Exploring a nanobody interface with a DUF3316 domain-containing protein

The target, a DUF3316 domain-containing protein from Vibrionales: MKLLSMMTVIATTSLFSFQAMGSGVYHRAAVESKIFKGDVVASQSQAYESGKQIWMEINGKSSYELSKILPQASEKVDVRSFEIRNGSIKVKETMNSSGEINFVPMVKVDFKYNYRPSF

The starting binder, a 119-residue nanobody: QVQLVESGGGLVQAGGSLRLSCGASGTTSNILSMGWYRQASGKQRELVASIFLFGSTIYADSVKGRFTISRDNAKNTVYLQMNSLKPEDTAVYYCKAGQPGPGGLESYWGQGTQVTVSS

Numbering runs sequentially along each chain, without an antibody scheme. The site combines helix, strand and loop. Along the target's helix from Q46 to I58 lie the binder's L32, from CDR1, and F52, F54, S56 and I58, from CDR2. The CDR3 loop spans helix and strand, with P100 and L105 supplying nonpolar contact, P102 making a backbone hydrogen bond to target K34, and K96 forming a salt bridge with target D39.

All structures and binding effects described here are computed, and none comes from a laboratory measurement. Each variant is built from, and compared with, the best design so far, called the reference.

How would L32→I, S56→H, G104→E and L105→E change the binder's engagement with the target?

Prediction: They weaken it. In the reference, S56 hydrogen-bonds to target E49, and L105 rests against target F36 and I54. The variant cannot be placed reliably, so its contacts are unknown. A charged glutamate may suit that nonpolar patch poorly, but any of the swaps could contribute.

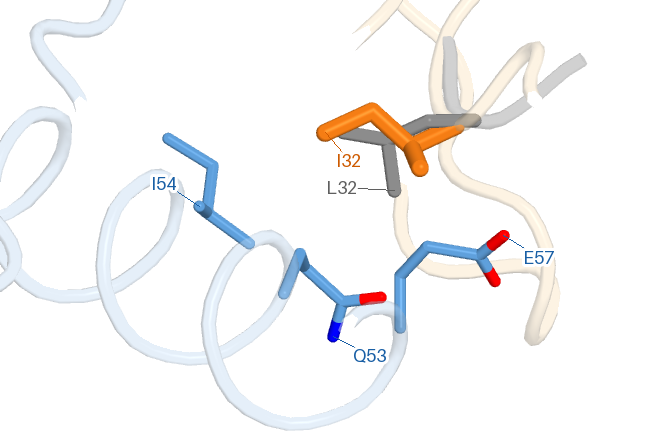
L32→I laid onto the reference pose near target Q53, I54 and E57, with the old side chain gray, the new one orange and target residues blue. These views use one predicted model apiece and draw its polar contacts as dashes; the description keeps to bonds found in a majority of the models.

Could L32→F, F54→M, G104→P and L105→I cost the binder some of its grip?

Prediction: Yes, the grip loosens. Binder L32, F54 and L105 normally cover the target helix around I54, M56 and E57. Their replacements are still hydrophobic, yet no dependable arrangement emerges. Side-chain shape may matter, or proline may restrict the loop.

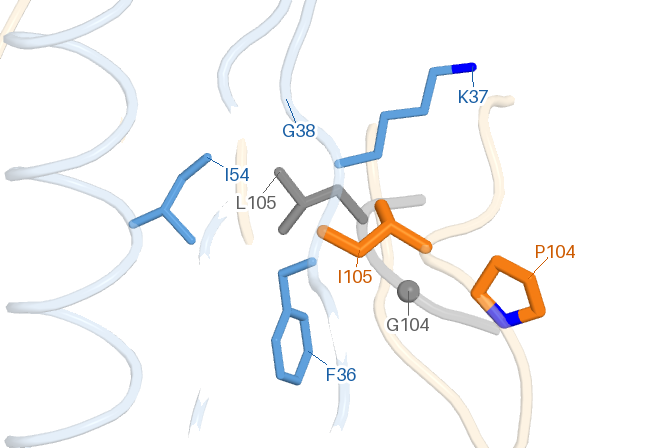
L105→I and G104→P beside target F36, K37, G38 and I54.

Are I58→L and G104→A expected to enhance or reduce affinity?

Prediction: They reduce it sharply. Binder I58 leans on target Q46, while G104 only grazes target K34 and F36. Those modest contacts do not explain so large a loss, and the variant's position is uncertain. Glycine may permit a backbone turn that alanine resists.

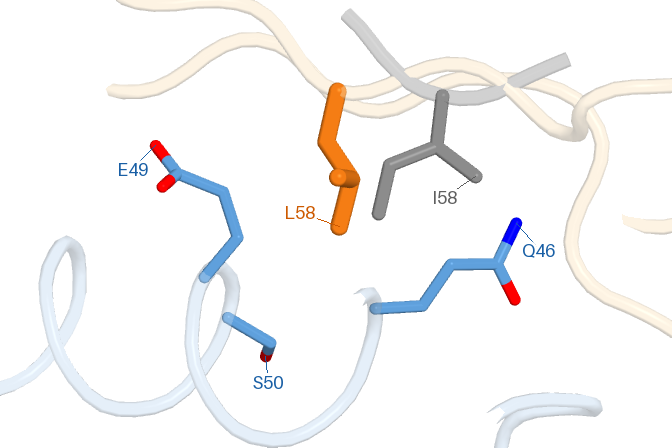
Binder I58→L near target Q46, E49 and S50.

What would F52→Q, S56→R, I58→L and P100→Y do to engagement?

Prediction: They weaken it greatly. The swaps remove the F52 ring from target S50 and Q53, replace the serine bonded to target E49, and add bulk where P100 meets target E57, I58 and K61. With no trustworthy placement, these effects cannot be separated.

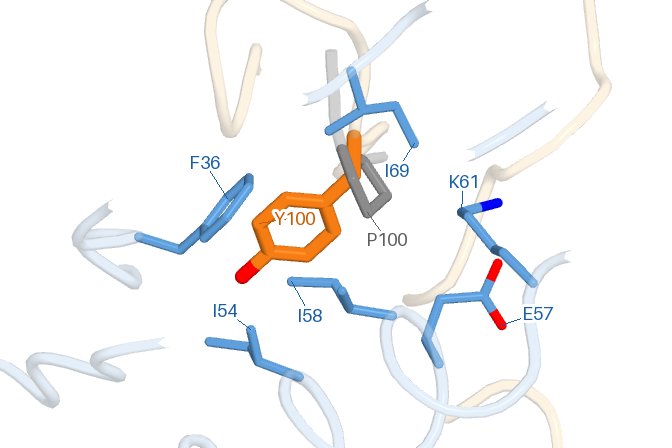
P100→Y overlaid on the reference pose among target F36, I54, E57, I58, K61 and I69.

Could G101→S alone loosen the binder's grip?

Prediction: Yes, it loosens. G101 lies at the edge of contact with target K34, F36 and I69, and the serine variant has no well-defined binding position. With little contact to lose, the cost may lie in the shape of the loop, where this glycine sits between two prolines.

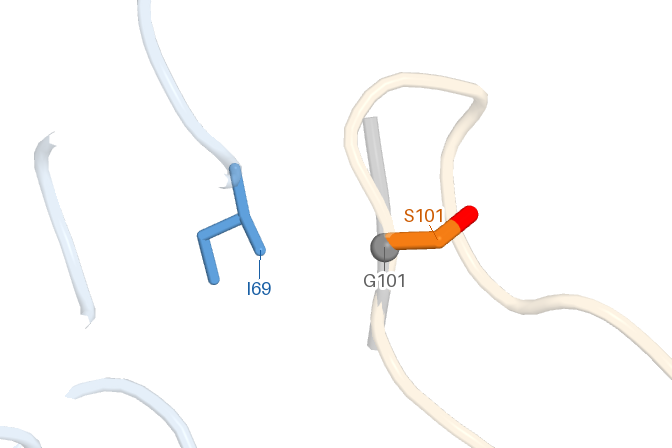
G101→S next to target I69.

Should L32→G, L53→F, I58→D and G104→S raise or lower affinity?

Prediction: They lower it substantially. Glycine removes the side chain that meets target I54 and E57, and aspartate puts a charge where a hydrocarbon meets target Q46. Lost nonpolar contact is a plausible cause, though the new complex is too uncertain to confirm it.

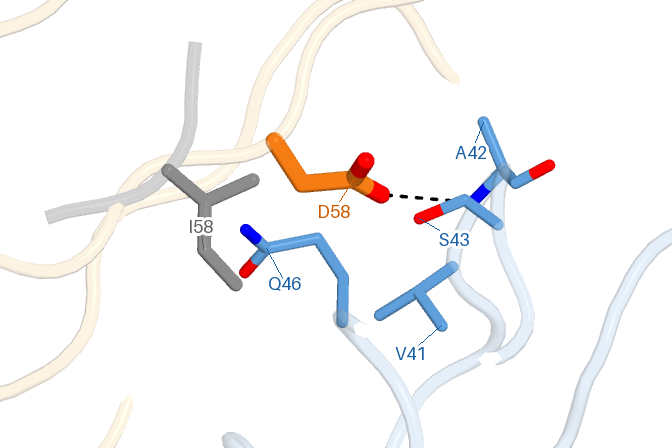
Binder I58→D with target V41, A42, S43 and Q46.

How would P102→G affect engagement?

Prediction: It weakens engagement severely. P102 hydrogen-bonds through its backbone to target K34. Glycine could in principle do the same, but the variant finds no convincing seat. Trading a rigid ring for a flexible residue may cost both loop shape and nonpolar surface.

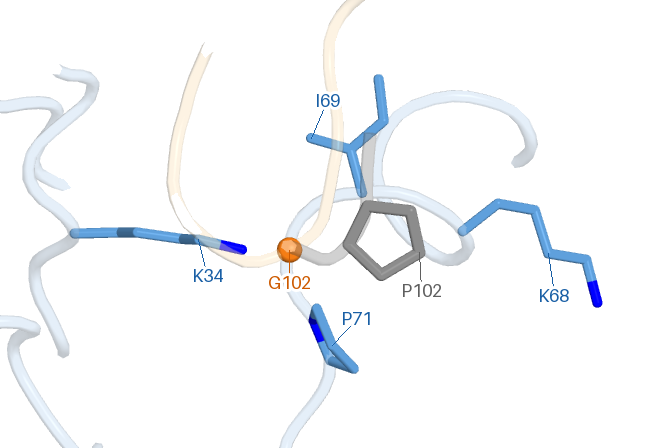
P102→G superimposed on the reference pose near target K34, K68, I69 and P71.

Could P102→Q cost the binder some grip?

Prediction: Yes, the grip slackens, though less than with glycine. The placement is again unreliable, leaving the fate of the bond to target K34 unknown. Having a side chain here may help, even if a polar one fits poorly.

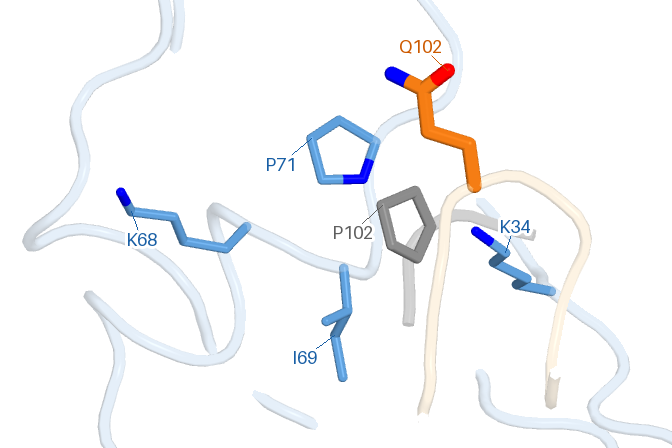
P102→Q facing target K34, K68, I69 and P71.

Is L32→H expected to be affinity-enhancing or affinity-reducing?

Prediction: It is enhancing, and this variant becomes the reference. Histidine keeps leucine's contacts with target I54 and E57, reaches target Q53, and adds a hydrogen bond to E57. Its flat, polar ring seems suited to a spot where hydrocarbon and carboxylate lie side by side. Binder S56 loses some contact with target E49 but keeps its hydrogen bond.

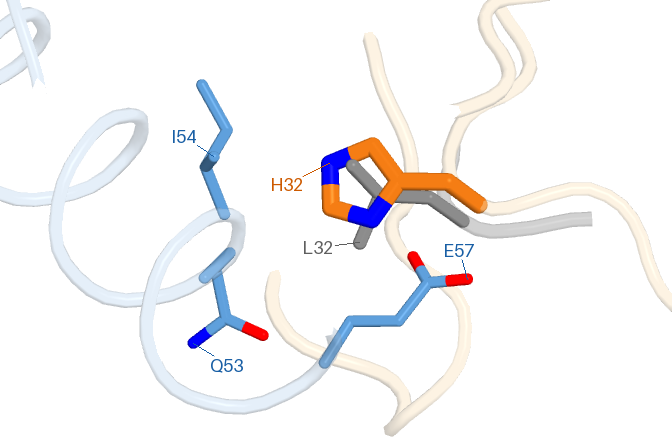
L32→H alongside target Q53, I54 and E57.

How would F54→Y alter engagement?

Prediction: It leaves engagement about the same, and the reference keeps F54. Phenylalanine lies against target M56 and E57, whereas tyrosine retains only M56. Either ring appears adequate, and the hydroxyl brings no evident benefit.

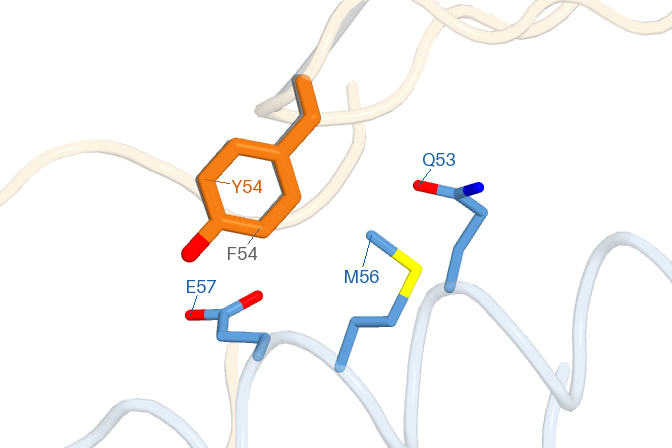
F54→Y by target Q53, M56 and E57.

Could H32→Y, F54→L, P102→G and L105→I weaken the binder's hold?

Prediction: Yes, by a wide margin. The histidine bonded to target E57 is gone, as is the ring against target M56, and the new contacts cannot be established. P102→G was very costly alone, so it may account for much of this loss.

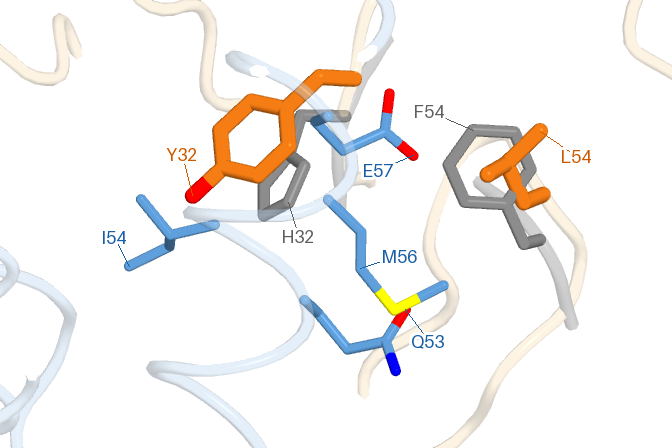
H32→Y and F54→L near target Q53, I54, M56 and E57.

Are F52→R, P102→Y, G103→S and L105→I likely to enhance or reduce affinity?

Prediction: They reduce it greatly. A flexible, charged arginine replaces the ring lying on target S50 and Q53, while CDR3 changes beside target K34 and I54. No credible binding geometry results, and either region could be responsible.

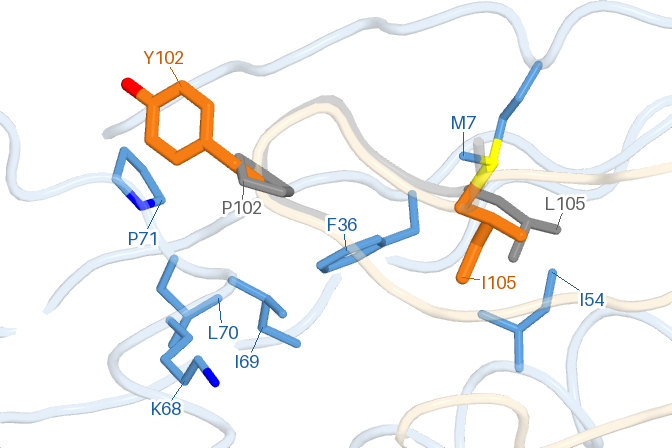
L105→I and P102→Y among target F36, I54, K68, I69 and P71.

How would I58→Y and G101→F change engagement?

Prediction: Engagement becomes much weaker. Both swaps introduce large rings, one where binder I58 meets target Q46 and one where G101 skims target K34, F36 and I69. Crowding or a distorted loop is possible, but the variant's position is unresolved.

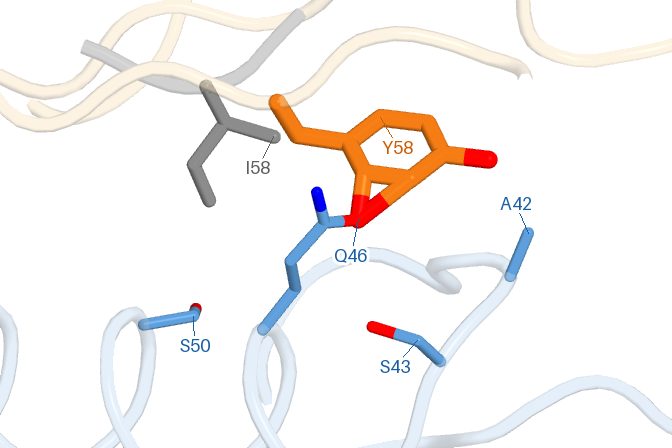
Binder I58→Y beside target A42, S43, Q46 and S50.

Could H32→R and L53→H cost the binder some of its grip?

Prediction: Yes, a great deal of it. H32 hydrogen-bonds to target E57, which binder L53 just brushes. Arginine might seem a natural partner for that glutamate, yet the variant settles nowhere with confidence. The compact ring may matter more than charge, although L53→H could share the blame.

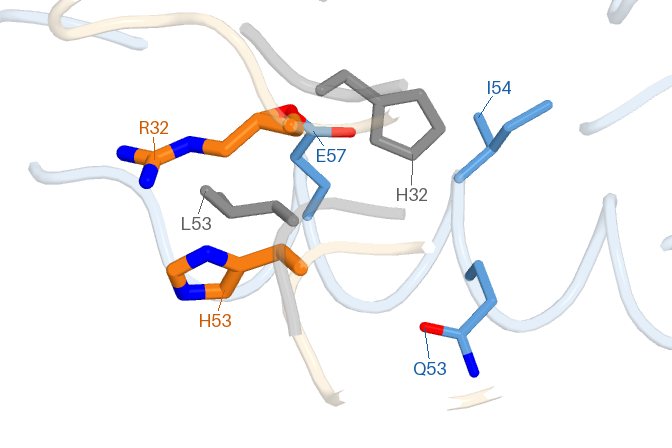
H32→R and L53→H with target Q53, I54 and E57.

Should S56→Q and Y59→S raise or lower affinity?

Prediction: Neither to any clear degree, so the reference stands. Glutamine exchanges serine's hydrogen bond to target E49 for close contact and still meets target Q53. Binder position 59 bonds to target Q46 through its backbone, which may explain why it tolerates a different side chain.

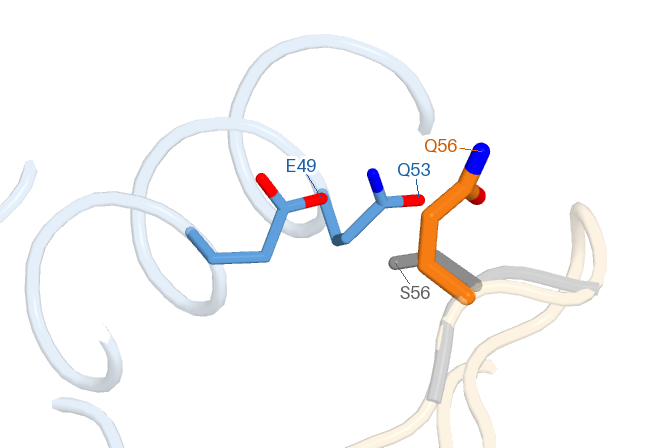
S56→Q next to target E49 and Q53.

What would Y59→Q, P100→L, G101→S and P102→L do to engagement?

Prediction: They strengthen it greatly, and all four swaps enter the reference. Where P100 met target E57 and K61, L100 reaches target F36, E57, I58 and I69. L102 keeps the backbone bond to target K34 and now nestles against target K68, I69 and P71. Q59 preserves the backbone bond to target Q46, S101 makes only glancing contact, and binder N30 gains a hydrogen bond to target K61.

The leucines plausibly cover a largely hydrophobic patch better than the prolines did, though no variant isolates them. G101→S was unfavorable alone, so either its new neighbors accommodate it or the other gains outweigh its cost.

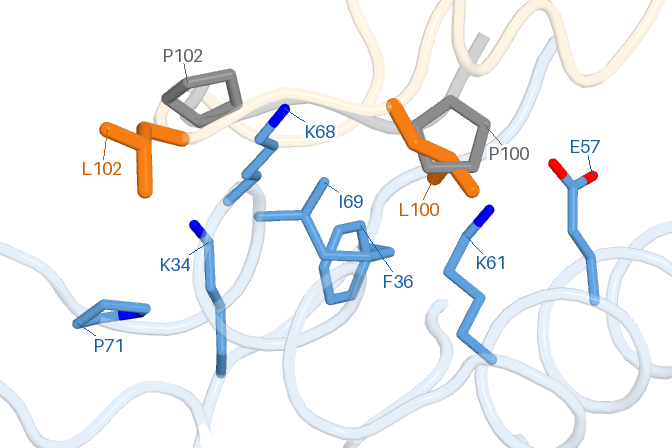
P102→L and P100→L amid target K34, F36, E57, K61, K68, I69 and P71.

Could G103→N and S107→F loosen the binder's grip?

Prediction: No, the grip tightens, and both swaps are carried forward. S107 hardly reached target D39, whereas F107 lies against it, and binder Y37 gains a hydrogen bond to the same aspartate. N103 has no consistent partner, where glycine had grazed target K34. The gains around D39 may outweigh the loss of N30's bond to target K61 and some of H32's contact with target E57, but neither swap is tested alone.

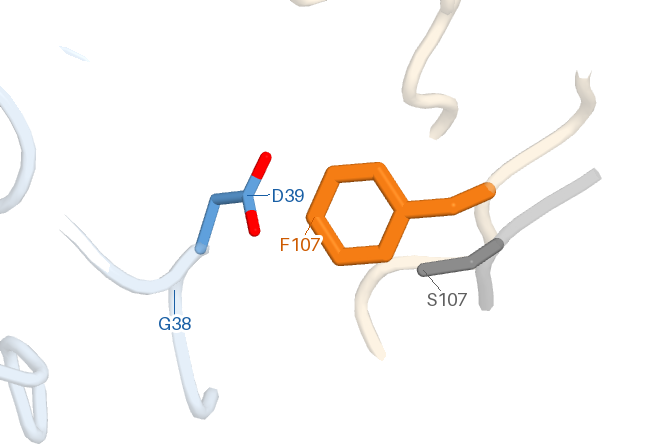
S107→F beside target G38 and D39.

Are F54→L, L102→G, L105→T and F107→S expected to enhance or reduce affinity?

Prediction: They reduce it steeply. G102 retains the backbone bond to target K34 but gives up target K68, I69 and P71. L54 holds only target M56, S107 scarcely reaches target D39, and T105 leaves target I54 to bond with the backbone of target K37. The hydrogen bonds from H32 to target E57 and from Y37 to target D39 also vanish. New ones form to target K61 and V40, but apparently cannot make up for these losses.

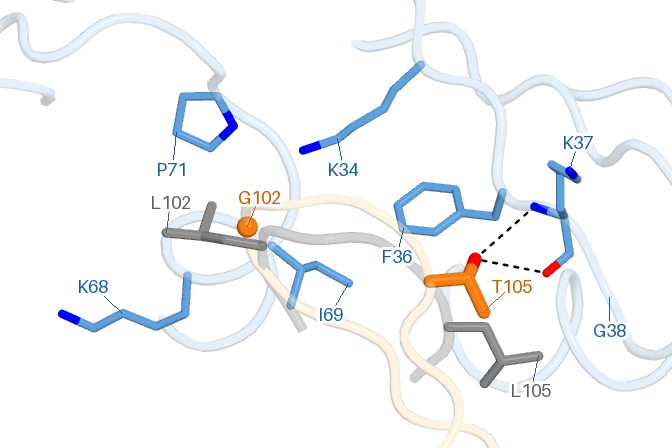
L102→G and L105→T near target K34, F36, K37, K68, I69 and P71.

How would S101→G and G104→I change engagement?

Prediction: They weaken it considerably. The binder shifts on the target, and L102 loses its backbone bond to target K34, which bonds to binder N103 instead. G101 keeps only faint contact with target I69, and position 104 moves from the fringe of target F36 to that of M7 and V9. A branched side chain may be hard to fit into this turn, though the swap at 101 could also matter.

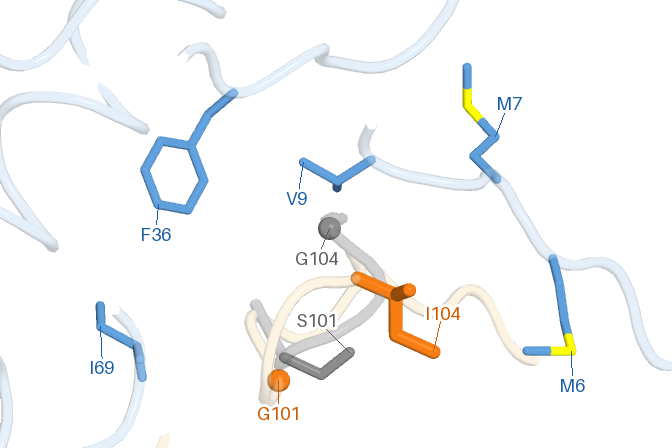
S101→G and G104→I with target M6, M7, V9, F36 and I69.

The best design overall carries L32→H, Y59→Q, P100→L, G101→S, P102→L, G103→N and S107→F. It is predicted to bind far better than the starting nanobody, with a confidently modelled interface.

Its sequence: QVQLVESGGGLVQAGGSLRLSCGASGTTSNIHSMGWYRQASGKQRELVASIFLFGSTIQADSVKGRFTISRDNAKNTVYLQMNSLKPEDTAVYYCKAGQLSLNGLEFYWGQGTQVTVSS

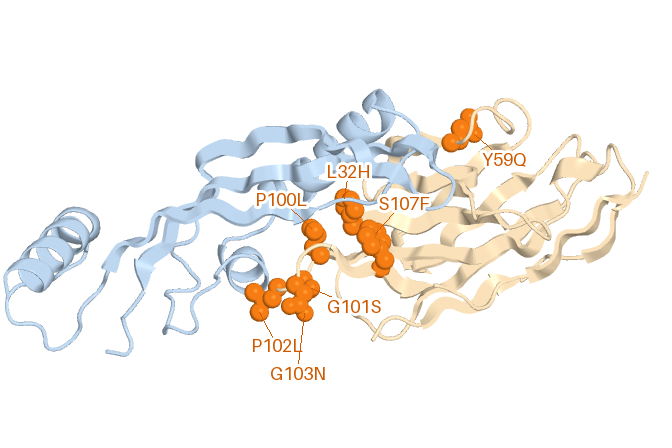
The whole final complex, with the target pale blue, the binder pale orange and side chains that differ from the start as orange spheres.

Along the target helix, the predictions favor histidine at binder position 32, where it can both touch target I54 and hydrogen-bond to E57. They support keeping F52 against target S50 and Q53, an aromatic ring at 54 against target M56, and isoleucine at 58 against target Q46, although 52 and 58 change only alongside other swaps. Binder positions 56 and 59 appear more tolerant.

In CDR3, the favored combination has leucines at 100 and 102 covering target F36, I58, I69 and P71, with the backbone bond to target K34 intact and L105 against target I54. Around target D39, it combines the binder's K96 salt bridge, Y37 hydrogen bond and F107 ring.

The predictions argue against glycine or glutamine at binder position 102, and against trading nonpolar contact for scattered hydrogen bonds. Every variant that replaces binder I58, G104 or L105 fares worse, so these are prudent to keep even though none is tested alone. Loop swaps are best judged together, since one that lowers predicted affinity by itself can still belong to a much better combination.